Side-chain edits in a nanobody against a DUF4258 domain-containing protein

The surface this nanobody covers on its target, an archaeal DUF4258 domain-containing protein, consists of a hydrophobic N-terminal strand and neighbouring helices bearing charged and polar side chains. All structures and binding outcomes here are model predictions, and experiments might show something different.

Target sequence: MIIVVIISEHAKEQLVKSGITENEVIEAIKNCEIIFEEIDPRFGTKKYSKLPLGTKSLIVVWFINKNNEEEVITAYWRRNRKWEK

Starting nanobody: QVQLQESGGGLVQPGGSLRLSCSASGSTSNIYAMGWYRQALGKQRELVANIYSSGTTRYIDSVKGRFTISRDNAKNMVYLQMNSLKPEDTAVYFCNALKLTRGRDTYVYSYWGQGTQVTVSS

Predicted complex (target, then binder):
Amino acid sequence: MIIVVIISEHAKEQLVKSGITENEVIEAIKNCEIIFEEIDPRFGTKKYSKLPLGTKSLIVVWFINKNNEEEVITAYWRRNRKWEK
Amino acid sequence: QVQLQESGGGLVQPGGSLRLSCSASGSTSNIYAMGWYRQALGKQRELVANIYSSGTTRYIDSVKGRFTISRDNAKNMVYLQMNSLKPEDTAVYFCNALKLTRGRDTYVYSYWGQGTQVTVSS
């Protein structure tokens, strides 16, 4: 069984601007918790995965495309709440 | 295009140990991660441990301190040393490899072995 994750050239450019590596994105999608989902007219169900990285977390936004592939929309850093330390 | 073969499963008593092995062959360039997943009867397959090309490792909480993943780069082998085994570790253990292609778009391909049974029972 092969599961295909896609990071488009456009998404890769945004990741570089934000200091996010492709490996971090792949890890978030494959092995981390989906913390939120929402319906979007363009993407269907948008999925938000969280990769904790110390005092901050990586949030990766992705969806299942028409080819049943995990496709990255965007990603961003979210600072962990201080009272949760 | 990547073939994975597991070995080392078997029947063991609680508190016992097993060492799983996984060999990778075929087009093994650009494998960025290898790891072990397990599937207990009636449950979904879950991550157990990963080792990345950087040497970094990751474990799920329930196996930390008991399981150790390691790699032999020269042989394209990945190992899972399982100590202090518990009945809840009973499952089929699958080797997994993630291979990347980095053209305009990045594609991640996941390859699976056939699995090896681990049974922890009195």

Residues are numbered sequentially along each chain, not by an antibody scheme. The nanobody's CDR3 loop runs along the target strand and reaches the helices, while CDR1, CDR2 and parts of the framework lie near target N23 to N31. Each candidate makes one edit to the reference, the best design so far, which is initially the starting nanobody.

How would you characterise the binding outcome of N50K?

Result: Binding is predicted to be impaired. In CDR2, N50 only grazes target E27 and N31. Lysine might seem a natural partner for the glutamate, but the candidate has no reliable pose. The longer, charged side chain may not fit here, although such faint original contacts explain little.

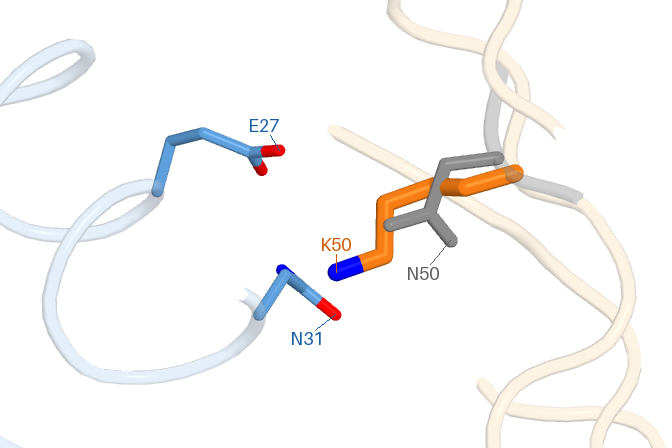
N50K is shown near target E27 and N31, with the old side chain gray, the new one orange and target residues blue. Throughout, dashed lines are the polar contacts of just the one model drawn; the text follows the consensus of the predictions, so the two can differ.

If the reference acquires R102W, which way does binding move?

Result: Downward, by prediction. R102 in CDR3 forms a salt bridge with target E22 and a hydrogen bond to target N23. With tryptophan, no dependable pose emerges. A bulky, uncharged ring cannot form that salt bridge and probably suits this polar patch poorly.

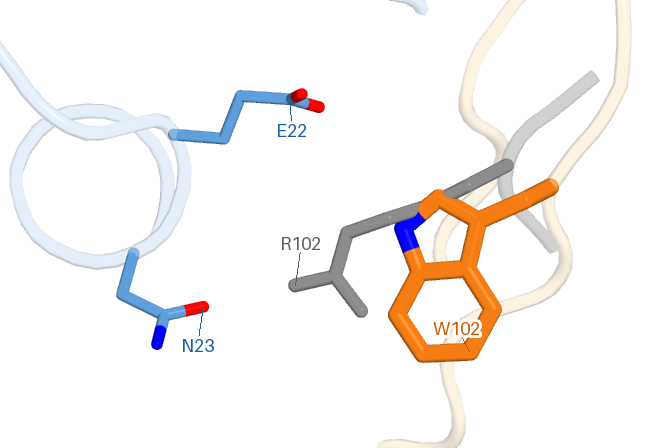
R102W is shown with target E22 and N23.

Imagine a version that differs from the reference only by T106V. How does its affinity compare?

Result: Its predicted affinity is lower. T106 in CDR3 pairs its backbone with target I7, hydrogen-bonds to target K12 and E22, and rests against E22. The valine candidate cannot be placed with confidence. Valine has nearly the shape of threonine but a methyl in place of the hydroxyl, which suggests that the hydroxyl matters beside these charged residues.

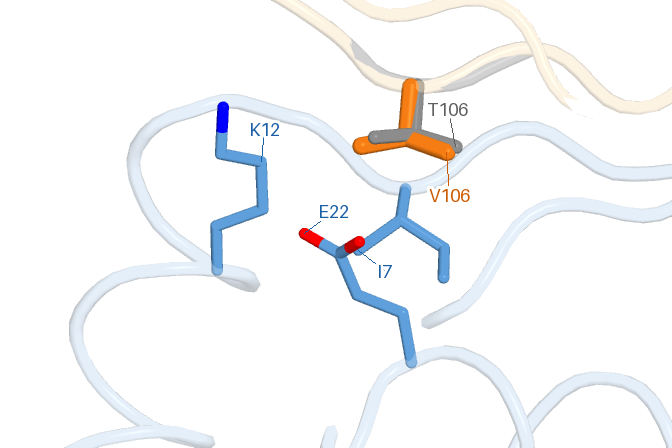
T106V is shown with target I7, K12 and E22.

What is the binding outcome of L100I?

Result: Modelled binding improves. L100 in CDR3 lies against target I26, whereas isoleucine only brushes N23 and I26. Lighter contact does not explain the gain, though branching nearer the backbone may help the loop hold a suitable shape. L100I is carried forward into the reference.

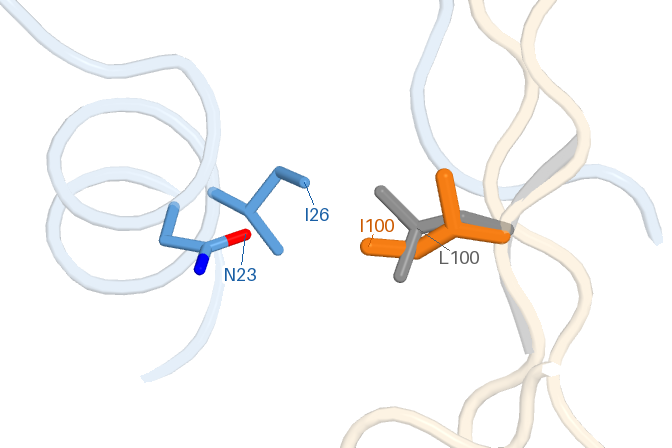
L100I is shown with target N23 and I26.

Suppose the reference takes on T106K. In which direction does binding go?

Result: Sharply downward, in the prediction. In this reference, T106 nestles against target I7, K12 and E22, keeping its backbone pairing and its hydrogen bonds. Lysine leaves the pose uncertain. It could in principle pair with E22, but it probably overfills a snug site and brings positive charge close to K12.

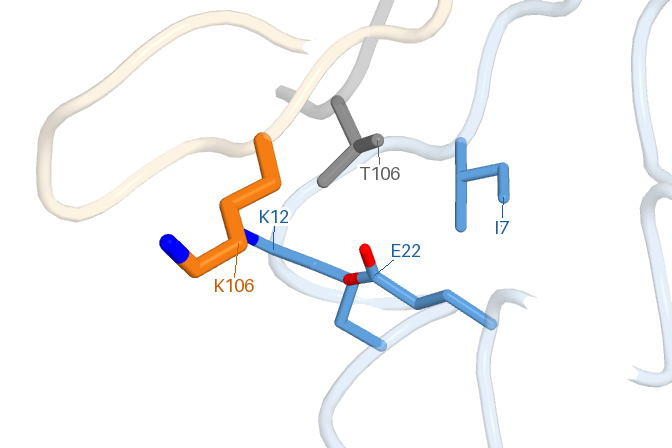
T106K is shown with target I7, K12 and E22.

How does the affinity of a candidate differing only by R104D compare?

Result: It is expected to be lower than that of the reference. R104 in CDR3 forms a salt bridge with target E9. Aspartate puts a negative charge beside that glutamate instead, and although its backbone hydrogen-bonds to target K12, repulsion is the likely reason for the decline.

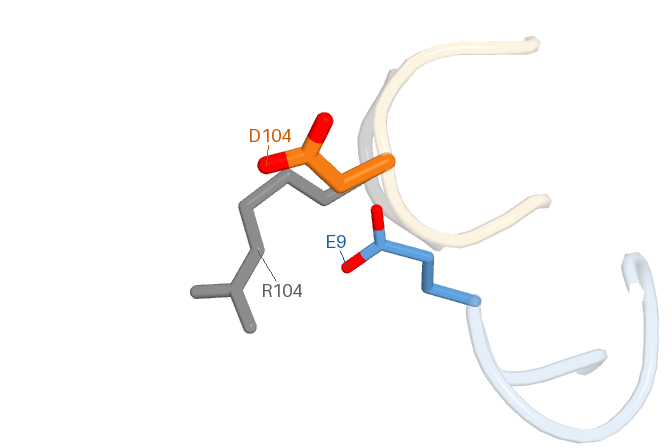
R104D is shown with target E9.

How would you describe the binding outcome of R104N?

Result: Predicted binding is essentially unchanged, and the reference keeps arginine. Asparagine gives up the salt bridge and simply rests against target E9. Since a neutral amide is tolerated where aspartate is not, avoiding like charge seems to matter more here than making the salt bridge.

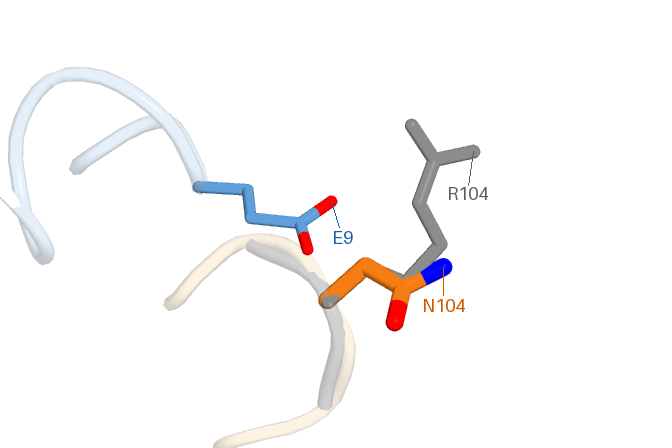
R104N is shown with target E9.

If R102K is introduced into the reference, which way does binding move?

Result: The prediction is downward. Arginine engages both target E22 and N23, while lysine, despite having the same charge, makes no lasting contact with the target. Together with the tryptophan result, this suggests that the site needs the reach and the broad hydrogen-bonding tip of arginine.

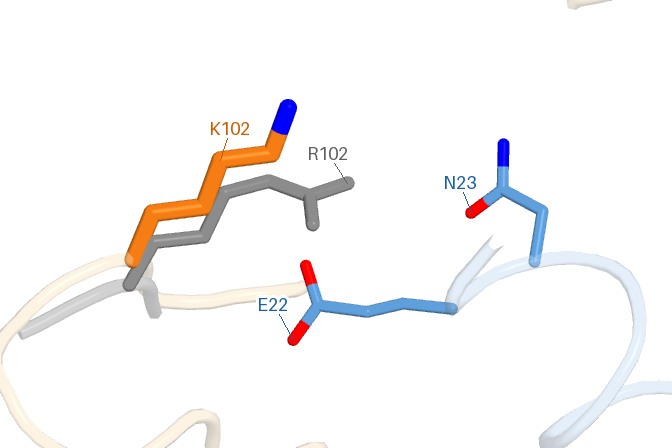
R102K is shown with target E22 and N23.

Picture the reference altered only by I100M. How does its affinity compare?

Result: Its computed affinity is lower. I100 touches target N23 and I26 only lightly, yet with methionine there is no trustworthy pose. Isoleucine outperforms both leucine and this flexible, unbranched chain, so side-chain shape may count for more here than the amount of contact.

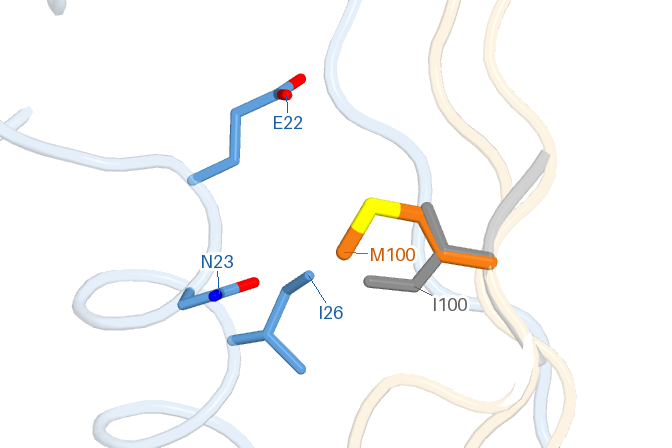
I100M is shown with target E22, N23 and I26.

What binding outcome follows from D105Q?

Result: Modelled binding is about the same, so the edit is not kept. D105 in CDR3 sits against target S8 and hydrogen-bonds to the backbone of target E9. Glutamine retains the S8 contact without that bond, suggesting that neither the bond nor the negative charge is essential.

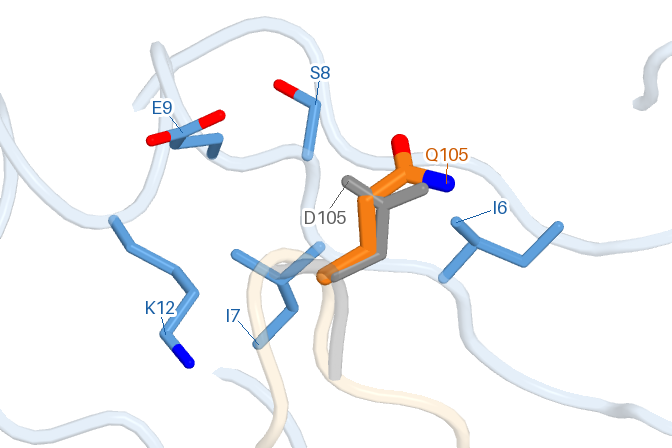
D105Q is shown with target I6, I7, S8, E9 and K12.

Were the reference to acquire Y32K, where would binding go?

Result: Down, according to the prediction. The ring of Y32 in CDR1 lies against target N23 and I26, while lysine barely reaches N23 and loses I26. A slender, charged chain is probably a poor substitute for a broad ring over the hydrophobic isoleucine.

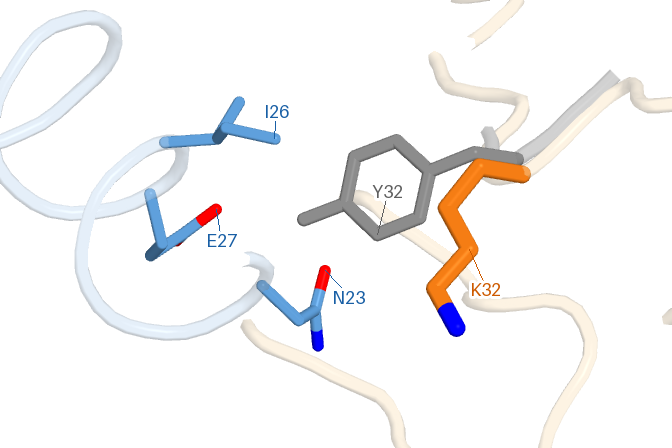
Y32K is shown with target N23, I26 and E27.

Consider a version differing only by T106A. How does its affinity compare with the reference?

Result: Its predicted affinity is much lower. Threonine fits against target I7, K12 and E22 and hydrogen-bonds to the latter pair, whereas alanine yields no reliable pose. Alanine lacks both the hydroxyl and some of the bulk. With valine and lysine also faring worse, the site appears to need threonine's combination of size and polarity.

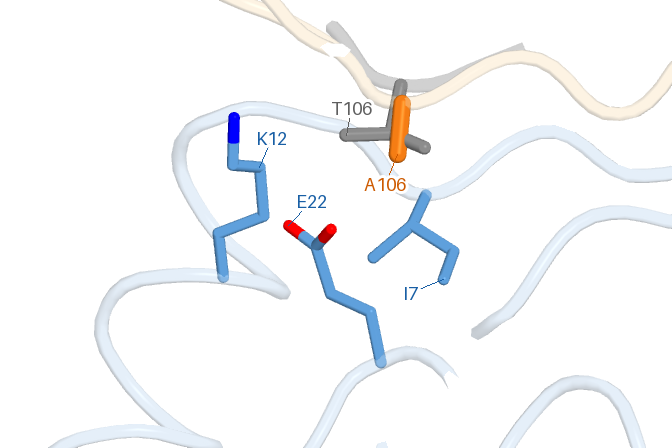
T106A is shown with target I7, K12 and E22.

How would you characterise the effect of Y107I on binding?

Result: Binding is predicted to improve. Y107 in CDR3 lies against target I3 and I6, and isoleucine keeps only the I3 contact. Its branched, hydrophobic side chain favors strand geometry, which may suit a segment paired with the target's strand.

Contacts also change elsewhere. Binder Y32 gains a hydrogen bond to target E27, and binder Y52 moves its hydrogen bond from E27 to N31, which it now leans on. Binder L47 leaves N31, and binder R58 stops packing against E27. The gain may therefore not be purely local. Y107I joins L100I in the reference.

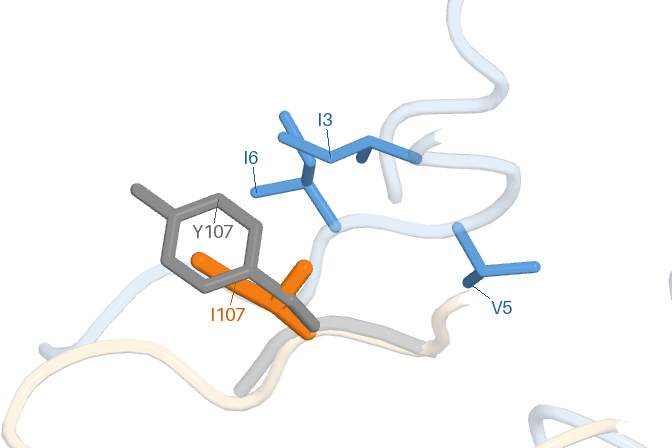
Y107I is shown with target I3, V5 and I6.

If the reference now acquires Y109V, which way does binding move?

Result: Upward, by prediction. Y109 in CDR3 covers target M1 and I3, while valine touches only M1. Elsewhere, binder D105 and I107 settle against target I6 and binder R58 gains a hydrogen bond to target N31, although binder S110 loses its packing with target V4. A smaller, strand-favoring residue plausibly lets the paired strands sit together better. Y109V is carried forward.

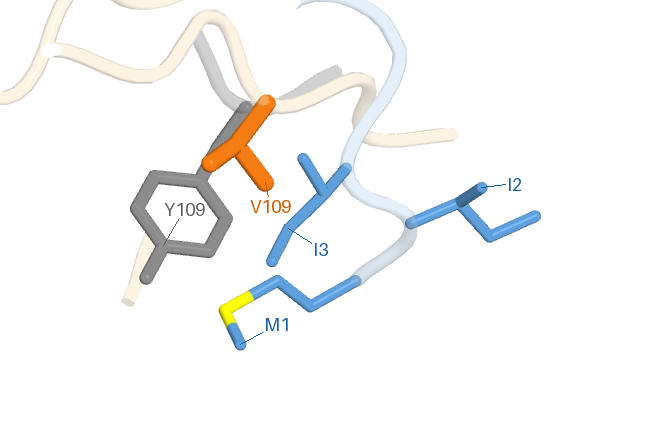
Y109V is shown with target M1, I2 and I3.

Imagine a candidate that differs only by D105S. How does its affinity compare?

Result: Its expected affinity is comparable, and aspartate stays. Serine keeps the contacts with target I6 and S8 but loses the hydrogen bond to the E9 backbone. The backbone of binder R104 also loses its bond to target K12. As with glutamine, the position seems tolerant of a neutral polar residue.

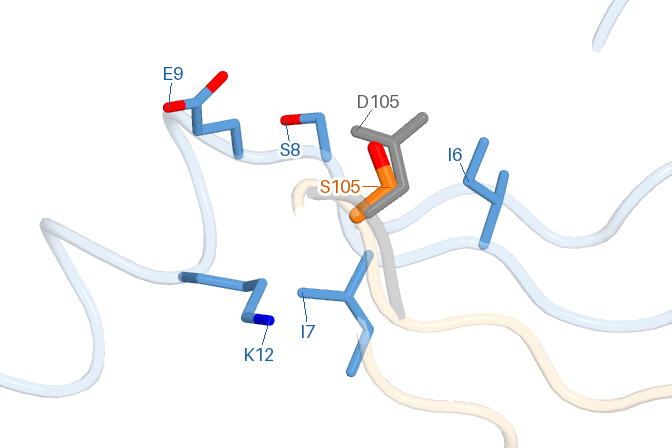
D105S is shown with target I6, I7, S8, E9 and K12.

What is the binding outcome of L98F?

Result: Predicted binding is severely impaired. L98 in CDR3 just skims target V4 and K30, while phenylalanine presses against both. Binder R58 gains a salt bridge with target E27, and binder V109 and S110 gain packing with target I3 and V4, respectively. However, the Y32 hydrogen bond to target E27 disappears, as do the Y52 packing and R58 hydrogen bond at target N31. The larger ring may act as a wedge, making new contacts at the expense of a better fit along the helix.

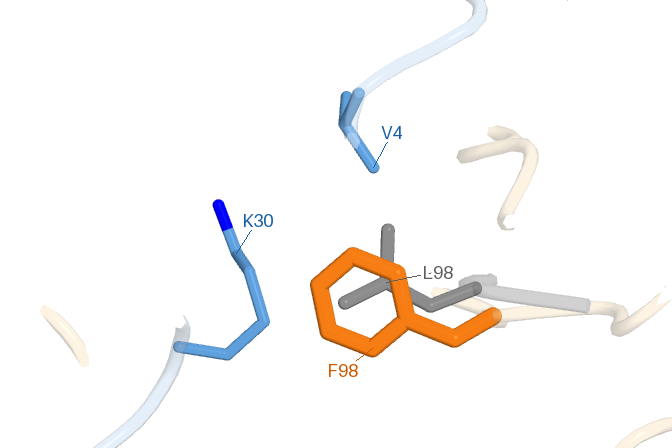
L98F is shown with target V4 and K30.

Suppose the reference takes on S110W. In which direction does binding go?

Result: Steeply downward, in the prediction. S110 in CDR3 pairs its backbone with target I2. Tryptophan pairs with I3 instead and leans on target K30, and the pose shifts. Binder Y37 gains a hydrogen bond to target N31 and binder Y111 meets target I2, but binder Y32 loses its hold on I26 and E27, and binder Y52 no longer rests against N31. The bulky ring probably disturbs the strand alignment and the helix contacts together.

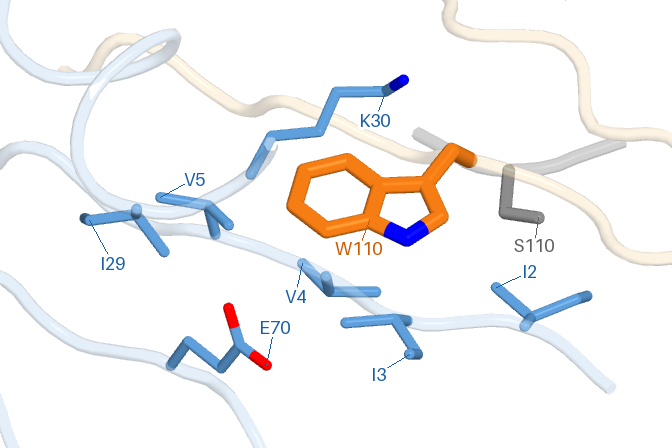
S110W is shown with target I2, I3, V4, V5, I29, K30 and E70.

The best design overall carries L100I, Y107I and Y109V. It is predicted to bind far better than the starting nanobody, with moderate confidence in the modelled interface.

Final sequence: QVQLQESGGGLVQPGGSLRLSCSASGSTSNIYAMGWYRQALGKQRELVANIYSSGTTRYIDSVKGRFTISRDNAKNMVYLQMNSLKPEDTAVYFCNALKITRGRDTIVVSYWGQGTQVTVSS

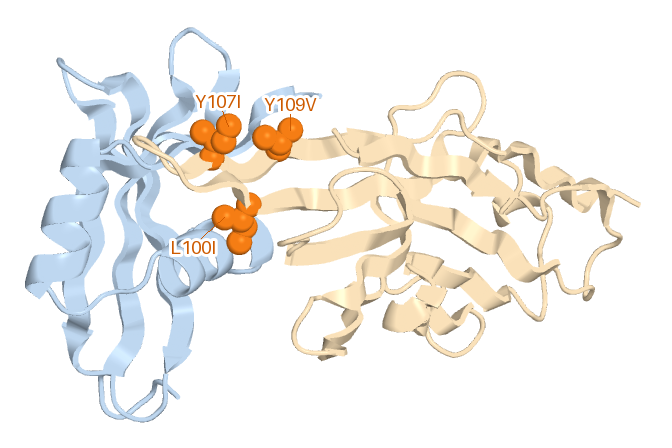
The whole final complex is shown with the target pale blue, the binder pale orange and the side chains that differ from the start as orange spheres.

For this target, the predictions favor a CDR3 that pairs with the N-terminal strand through the backbones of binder T106, V108 and S110, with compact, branched hydrophobic residues at binder positions 107 and 109. At the helices, they favor threonine at 106 for target K12 and E22, arginine at 102 for target E22 and N23, and isoleucine at 100 and tyrosine at 32 beside target I26. Binder Y52 and R58 hydrogen-bond to target N31, though neither is tested by an edit.

Position 105 tolerates the neutral polar residues tried, and 104 accepts arginine or asparagine. The predictions argue against negative charge at 104, lysine at 32 or 50, large aromatic rings at 98 or 110, and even similar-looking replacements for R102 and T106.